The target is a flavodoxin domain-containing protein from Eubacteriales, possibly a single domain of it: METMIAYSSTHGSAAECAGWLQQMLNGAEIVDLKKRTVDPSPFDCVILGSSVYGGQIQQEVRSYCKRYLGILLQKPLGIYLTCLSREEAEIRRYLESGFPAELAGHLTSFCAPGGAIYFTKMNFLERNISKLLLNRFLKSQGEQTDGKTDYVSLSKEKMKEFAERMTEWEKVPR

The starting binder is a nanobody, numbered sequentially along its chain: DVQLQASGGGSVQAGGSLRLSCVASQNINSFNNMGWYRQVPGSQRERVALISRYSTLYAGSVEGRFTISRDNAKNSIYLQMNNLKPEDSAVYYCRADFLTAYWGQGTQVTVSS

Predicted structure:
Amino acid sequence: METMIAYSSTHGSAAECAGWLQQMLNGAEIVDLKKRTVDPSPFDCVILGSSVYGGQIQQEVRSYCKRYLGILLQKPLGIYLTCLSREEAEIRRYLESGFPAELAGHLTSFCAPGGAIYFTKMNFLERNISKLLLNRFLKSQGEQTDGKTDYVSLSKEKMKEFAERMTEWEKVPR
Amino acid sequence: DVQLQASGGGSVQAGGSLRLSCVASQNINSFNNMGWYRQVPGSQRERVALISRYSTLYAGSVEGRFTISRDNAKNSIYLQMNNLKPEDSAVYYCRADFLTAYWGQGTQVTVSS
């Protein structure tokens, strides 16, 4: 069974998750949509990954979905979104606002493994905004950030469960 | 919290029919998919049928005999089981999937020779 993992992220959170999935799926093909586009037709299963910034999924993922909508609807489809939010309603809103309704209603599985704020990869404005947002998020947990150290809350365990659910769907023998 | 209530099991003769129902505590469009699994004592739970908003999937052993369907207004899915065979005897479980998997309590199906 051939699986494609196509992702986009600004600072690498979706890429890290794609690397985990490739190992868990024993050699799935990884495509960085910021660098190239690959036709999903030859693959038996597709996984799309995006980071969420400013409440928006990455434009490259949006464009990919529009371009290959008909093909994606014919295949088992998984989506994962990297974001800080732990609120189910907010995560659902990202899915529903970011993807065509037909694809969101076609998913084999969906995952939100957590997020990352890579302060070391940000400019001054990004760092200050991200520090405020991250401190607001961390306040409910009794923590705070210095705005300089990368914050990574990505869950490999959630990605493992997601990979397992995707392989259940991919097994469609007669 | 998601709650799934499965019902409709029972005893029938081989060749008979049963219809299983599963009612969710929330709008079923909020799940990626729902489905039916079954388990015979001493075996692992196996997938029978899945349904999402746009697709269905069947195990090869039940294709052509079983039909999964959904009713959004009743937050329910159904499994119509026709031409039942003794090997279809099992506890049937409803499952829903979003961010994690949710399971209902099982309902017993028994098919006599």
């Amino acid at each position: 069974m051939e699986t494609m993992i196509a992702y986009s992220s600004t600072h690498g959170s979706a890429a890290e998750c794609a690397g985990w999935l490739q190992q868990m799926l024993n050699g799935a093909e990884i495509v960085d949509l910021k660098k190239r586009t690959v036709d999903p037709s030859p693959f038996d299963c597709v996984i799309l990954g995006s980071s969420v910034y400013g409440g928006q999924i990455q434009q490259e993922v949006r464009s990919y979905c529009k371009r290959y909508l008909g093909i994606l609807l014919q295949k088992p489809l998984g989506i994962y979104l990297t974001c800080l939010s732990r609120e189910e309603a907010e995560i659902r809103r990202y899915l529903e606002s970011g993807f065509p309704a037909e694809l969101a209603g076609h998913l084999t599985s969906f995952c939100a493994p957590g997020g990352a704020i890579y302060f070391t990869k940000m400019n001054f404005l990004e760092r200050n905004i991200s520090k405020l947002l991250l401190n607001r998020f961390l306040k409910s947990q009794g923590e705070q950030t210095d705005g300089k150290t990368d914050y990574v809350s990505l869950s490999k365990e959630k990605m493992k469960e997601f990979a397992e659910r995707m392989t259940e769907w991919e097994k469609v023998p007669r | 919290d998601v709650q799934l209530q499965a019902s409709g099991g029972g005893s029938v003769q081989a060749g008979g029919s049963l219809r299983l129902s599963c009612v969710a505590s929330q709008n079923i469009n909020s799940f990626n998919n729902m489905g039916w699994y079954r388990q015979v004592p001493g075996s692992q739970r196996e997938r029978v049928a899945l349904i999402s908003r746009y697709s269905t999937l069947y195990a090869g052993s039940v294709e052509g005999r079983f039909t999964i369907s959904r009713d959004n207004a009743k937050n329910s899915i159904y499994l119509q089981m026709n031409n039942l065979k003794p090997e279809d005897s099992a506890v049937y479980y409803c499952r829903a999937d979003f961010l994690t998997a949710y399971w209902g309590q099982g309902t017993q199906v028994t098919v006599s020779s």

Every structure and effect described here comes from a computed prediction of the interface, not from measurement.

The first variant, L99V/Y102F, alters the binder's CDR3 loop, where Leu99 rests against the target's Glu88, Phe110 and Cys111, and Tyr102 grazes Glu88. The pair is predicted to be affinity-reducing. The variant cannot be placed reliably on the target, so no new contacts explain the loss, although valine may be too short to fill the leucine's space. The template, meaning the best design so far and the one that receives the next substitutions, remains the starting nanobody.

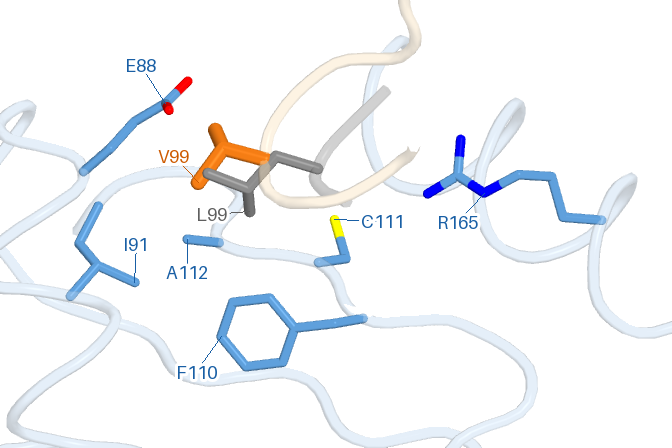
L99V is shown near target Glu88, Phe110 and Cys111, with the old side chain in gray, the new one in orange and target residues in blue. Dashes in these pictures mark polar contacts in a single prediction; some don't hold up in repeat predictions, and the text doesn't count them.

T56I replaces a CDR2 threonine that has no lasting contact with the target. The model estimates that it boosts binding, and Ile56 enters the template. The isoleucine finds no lasting partner either, so the contacts do not explain the gain. An indirect effect on the shape of the loop is possible.

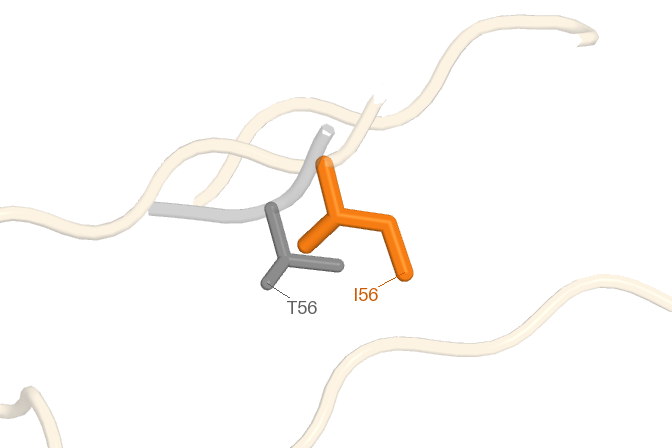
T56I is shown with no target residue close enough to be drawn.

S52D/R53I changes two CDR2 residues that hydrogen-bond to the backbone of target Gly105. Arg53 does so through its own backbone and also lies against the glycine. Predicted binding deteriorates sharply relative to the template, and no dependable pose emerges. A carboxylate may be unwelcome beside a backbone carbonyl, but either substitution could be responsible.

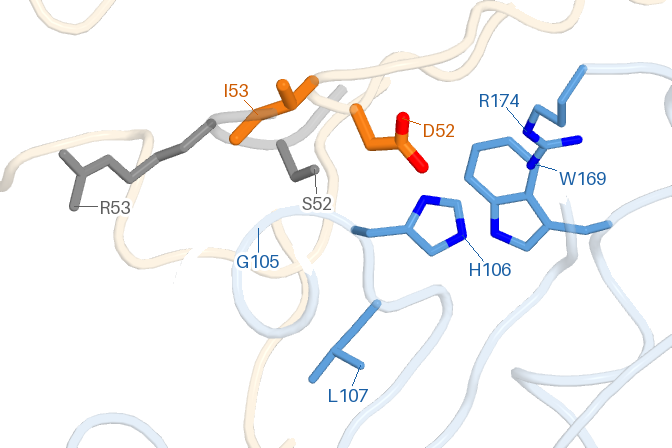
S52D/R53I is shown with target Gly105, His106 and Leu107.

In CDR1, S30R/N32V replaces a serine that makes a backbone hydrogen bond with target Arg92 and an asparagine that leans on target Leu107. The prediction is strongly affinity-enhancing, and both substitutions are carried forward. Arg30 keeps the backbone bond and adds a salt bridge to target Glu88, despite the like charge of Arg92 nearby. Val32 meets both Leu107 and Phe110 of the target, and the binder's Phe98 now reaches target Ile91. Charge pairing and a better nonpolar match are both plausible contributors, though their shares cannot be separated.

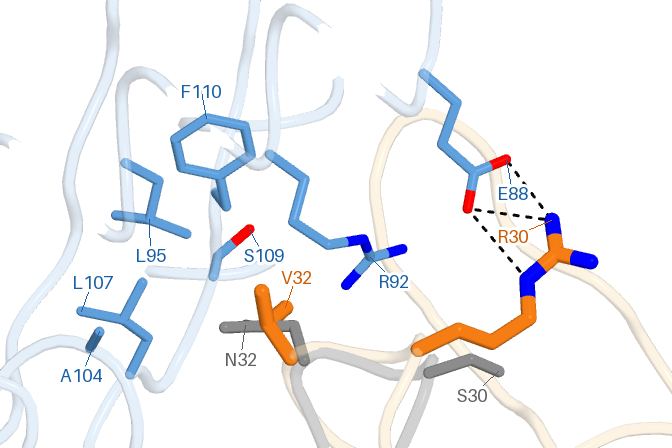
S30R/N32V is shown with target Glu88, Arg92, Leu107 and Phe110.

R30D/S55F reverses the charge paired with target Glu88 and replaces the CDR2 serine that touches and hydrogen-bonds to target His106. By the model's estimate, binding is greatly diminished. Asp30 stays against target Arg92 but has no salt bridge. Phe55 lies on target Pro76 and His106 without the hydrogen bond, and the binder's Leu50 leaves target Thr108. The added aromatic surface apparently fails to repay the lost polar interactions.

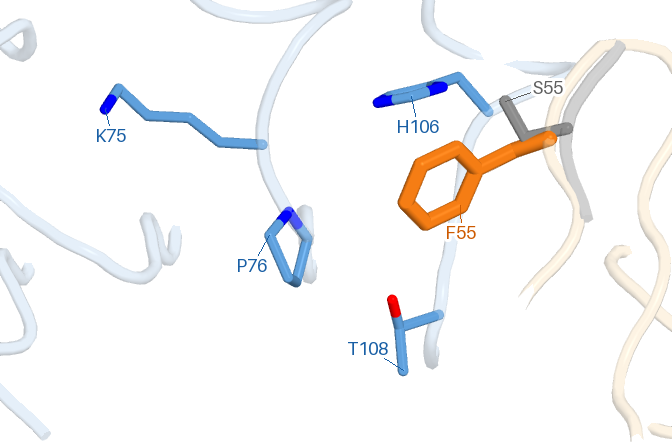
S55F is shown with target Lys75, Pro76, His106 and Thr108.

S55A/Y58L removes the hydroxyl from the same serine at target His106 and replaces Tyr58, a CDR2 residue that only brushes target Trp169 and Val172. Computed binding falls far below that of the template. Ala55 has no stable contact, Leu58 just reaches target Arg174, and the nanobody shifts. Its Tyr37 and Tyr54 lose hydrogen bonds to target Glu168 and Gly105, respectively. The serine hydroxyl may help hold the loop in register, though the change at position 58 could also contribute.

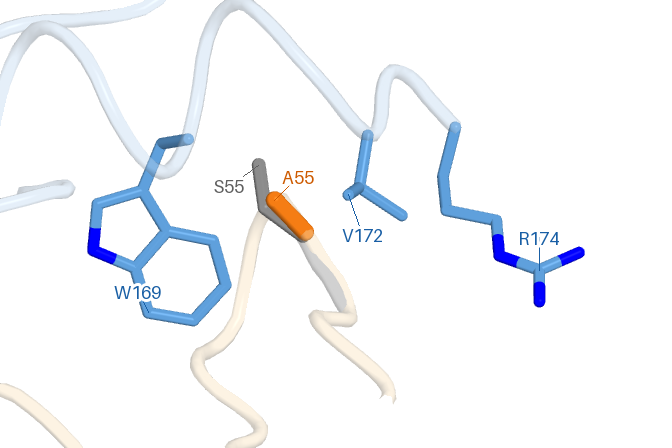
S55A is shown with the old binder laid onto the new pose, alongside target Trp169, Val172 and Arg174.

L50N puts an amide in place of the CDR2 leucine that sits against target Thr108 and Trp169. The substitution is classed as affinity-reducing in the prediction. Asn50 holds neither contact, the binder's Asn33 loses its hydrogen bond to the Thr108 backbone, and its Phe98 parts from target Ile91. Since leucine and asparagine are broadly similar in size, the likely cause is a polar group where the tryptophan ring prefers a hydrocarbon neighbor.

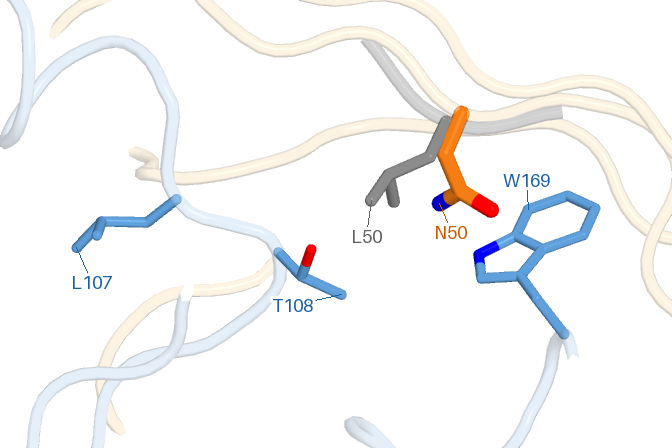
L50N is shown with target Leu107, Thr108 and Trp169.

L57A/F98R alters two hydrophobic contacts: Leu57 of CDR2 on target Trp169, and Phe98 of CDR3 among target Glu88, Ile91, Arg92 and Phe110. The model estimates much weaker binding and offers no trustworthy arrangement of the complex. An arginine would plausibly fit poorly in a partly nonpolar site beside Arg92, but its effect is not separated from that of shortening Leu57.

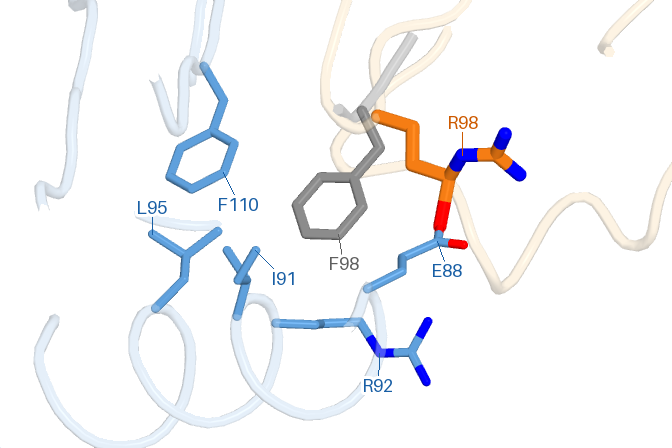
F98R is shown with target Glu88, Ile91, Arg92 and Phe110.

R53V/Y58W replaces the arginine whose backbone pairs with target Gly105 and the tyrosine at the fringe of target Trp169 and Val172. Predicted binding declines from the template's level. Val53 preserves the contacts with Gly105, while Trp58 settles on nothing. Farther away, the binder's Asp97 loses its salt bridge to target Arg165, and its Phe98 loses target Ile91, suggesting that the cost is spread across the interface.

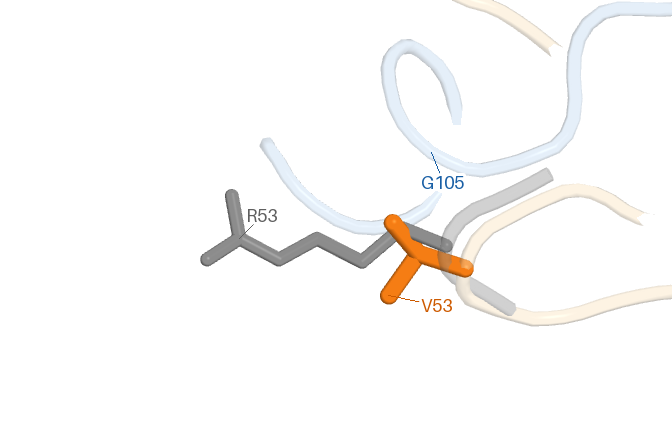
R53V is shown beside target Gly105.

R53N changes only that arginine at target Gly105. It is predicted to be strongly affinity-reducing. Asn53 retains both the backbone hydrogen bond and the packing, so the local contacts do not account for the result. The binder again loses the links from Asp97 to target Arg165 and from Phe98 to target Ile91. Arginine may matter through loop conformation or longer-range electrostatics, even where the hydrogen bond belongs to the main chain.

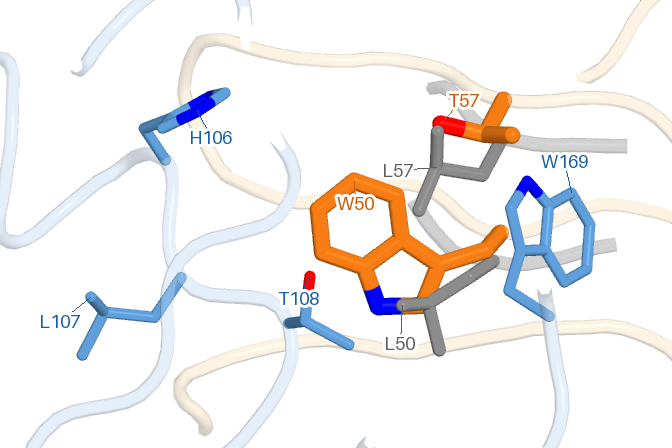
L50W/L57T is shown with target Thr108 and Trp169.



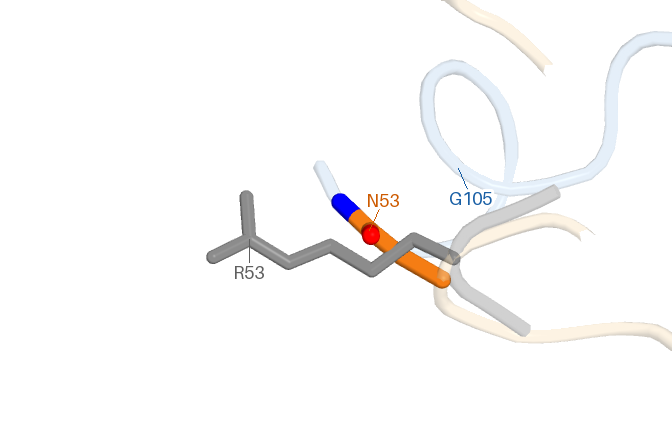
R53N is shown beside target Gly105.

Made just before R53N, and on the same template, L50W/L57T enlarges the leucine on target Thr108 and Trp169 and gives the other leucine on Trp169 a smaller, more polar replacement. The model estimates diminished binding. Both new residues keep those partners, but the binder's Asn33 loses a hydrogen bond to the backbone of target Leu107, and its Phe98 loses target Ile91. The altered shapes may disturb the seating of neighboring loops.

A59S/R95A replaces a CDR2 alanine that skims target Trp169 and a CDR3 arginine close to the like charge of target Arg165. Modelled binding is poorer than the template's. Neither new residue holds a contact. The binder gains a hydrogen bond from Asp97 to target Ser109 and packing of Leu99 on target Ala112, but loses the bond from Tyr37 to target Glu168 and the contact of Phe98 with target Ile91. Any relief of repulsion seems to be outweighed by this rearrangement.

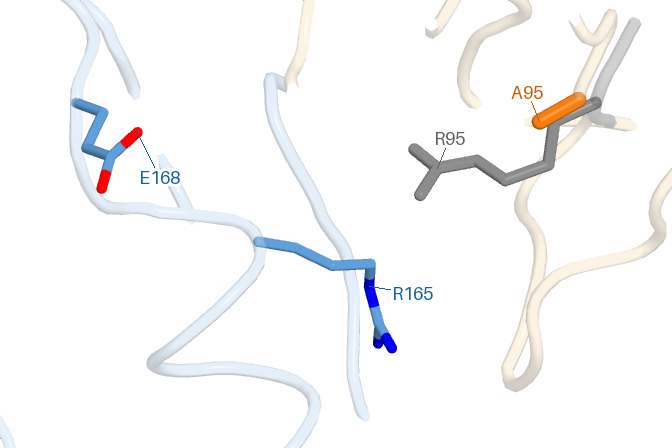
R95A is shown with target Arg165 and Glu168.

L57V shortens the CDR2 leucine lying on target Trp169 by one carbon. The computed effect is affinity-reducing. Val57 still touches the tryptophan, while the binder's Phe98 slips off target Ile91. The contacts say little about the cause, although branching next to the backbone may suit this position poorly.

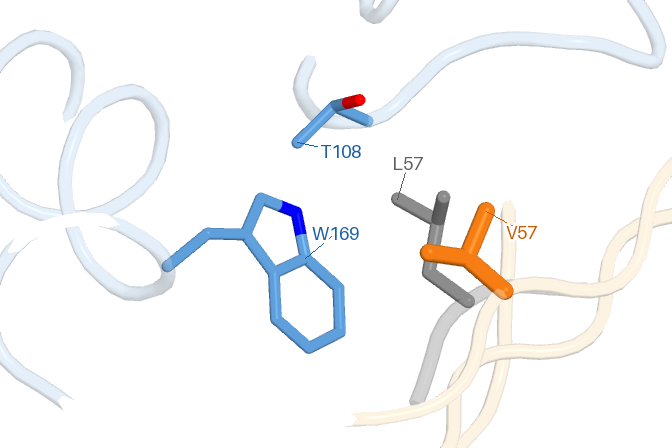
L57V is shown with target Thr108 and Trp169.

L57G/D97L removes that side chain from target Trp169 altogether and replaces the CDR3 aspartate that forms a salt bridge with target Arg165. The model estimates improved binding, and both substitutions join the template. Gly57 only grazes target Trp169 and Val172, whereas Leu97 lies against target Ser109 and Arg165. Leucine may use the arginine's aliphatic stem while avoiding the cost of desolvating a carboxylate, and glycine may relax CDR2, but neither is tested alone. The binder's Leu50 loses target Thr108 and its Phe98 loses target Ile91, so those two contacts appear dispensable.

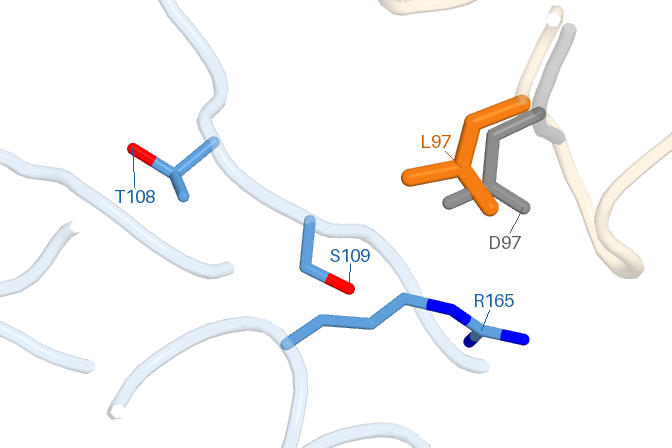
D97L is shown with target Thr108, Ser109 and Arg165.

S55G/F98L takes away the serine bonded to target His106 and the aromatic ring set among target Glu88, Arg92 and Phe110. Predicted binding deteriorates severely against the template. Gly55 has no persistent partner, Leu98 keeps only Glu88, and the nanobody moves, its Val32 trading target Leu107 and Phe110 for Leu95. Weakening two separate anchors at once probably lets the binder slide.

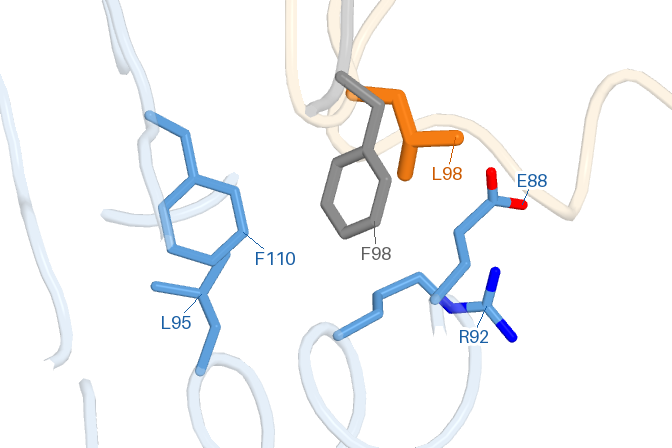
F98L is shown with target Glu88, Arg92, Leu95 and Phe110.

Y58F/L97Y strips the hydroxyl from the tyrosine bordering target Trp169 and Val172 and enlarges the leucine on target Ser109 and Arg165. The pair is predicted to be markedly affinity-reducing. Phe58 makes only glancing contact with target Pro173. Tyr97 hydrogen-bonds to target Arg165 and the Phe110 backbone, and the binder's Phe98 regains target Ile91. These added contacts leave the loss unexplained, though the bulk of Tyr97 or the missing hydroxyl at position 58 may carry a cost.

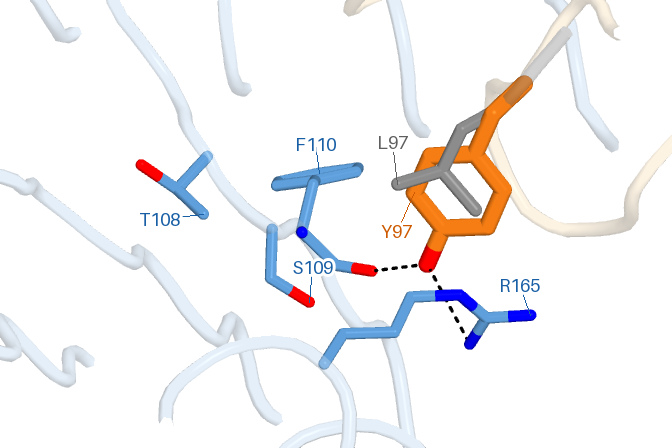
L97Y is shown with target Ser109, Phe110 and Arg165.

R30I/F98K replaces the arginine paired with target Glu88 and the phenylalanine against target Glu88, Arg92 and Phe110. The model estimates reduced binding. Ile30 keeps only the backbone bond to Arg92, while Lys98 takes over the salt bridge to Glu88 but abandons the ring's other partners. The pose changes, and the binder's Asn33 and Tyr37 lose hydrogen bonds to target Thr108 and Glu168, respectively. A relocated salt bridge seems unable to replace the original combination of charge and aromatic packing.

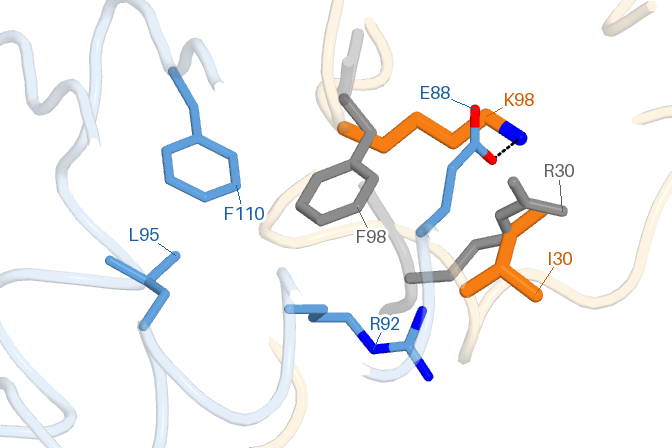
R30I/F98K is shown with target Glu88, Arg92, Leu95 and Phe110.

L97G/F98L trims adjacent CDR3 residues, the leucine on target Ser109 and Arg165 and the phenylalanine on target Glu88, Arg92 and Phe110. Computed binding drops far beneath the template's, and the variant has no reliable placement. The loop probably loses too much nonpolar surface to seat itself.

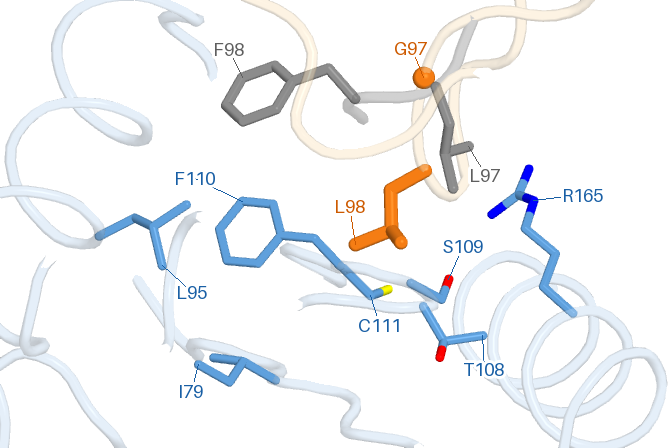
L97G/F98L is shown laid onto the template's pose, with target Ser109, Phe110 and Arg165.

The best design overall carries S30R/N32V/T56I/L57G/D97L. Its interface is modelled with confidence, and its predicted binding is far better than that of the starting nanobody.

Its sequence is: DVQLQASGGGSVQAGGSLRLSCVASQNINRFVNMGWYRQVPGSQRERVALISRYSIGYAGSVEGRFTISRDNAKNSIYLQMNNLKPEDSAVYYCRALFLTAYWGQGTQVTVSS

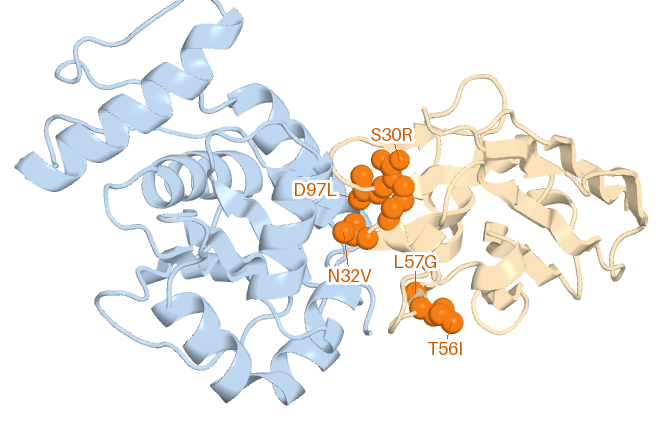
The final complex is shown with the target in pale blue, the binder in pale orange and the side chains that differ from the start as orange spheres.

The predictions favor a binder that lays nonpolar side chains along the target's Leu107 to Ala112 segment and the neighboring helix bearing Glu88 and Arg92. The binder's Val32, Leu97, Phe98 and Leu99 supply that surface, with Arg30 offering a positive charge to Glu88. Every variant that replaces Arg30 or the ring of Phe98 fares worse, although each carries a second substitution. At binder position 97, a medium aliphatic side chain appears preferable to tyrosine or glycine, with the same caveat.

Around target Gly105 and His106, the predictions favor small hydrogen-bonding serines at binder positions 52 and 55, backbone pairing by residues 53 and 54, and arginine itself at 53. Isoleucine is preferred to threonine at 56 despite having no lasting contact. Target Trp169 is best served by the binder's Leu50, and target Glu168 by its Tyr37, Arg47 and Arg95, while its Asn33 holds the target backbone at Leu107 and Thr108. The changes to avoid, as modelled, are a polar or much larger residue at binder position 50, loss of the hydroxyl at 55, valine in place of leucine at 57, and a smaller or positively charged residue at 98.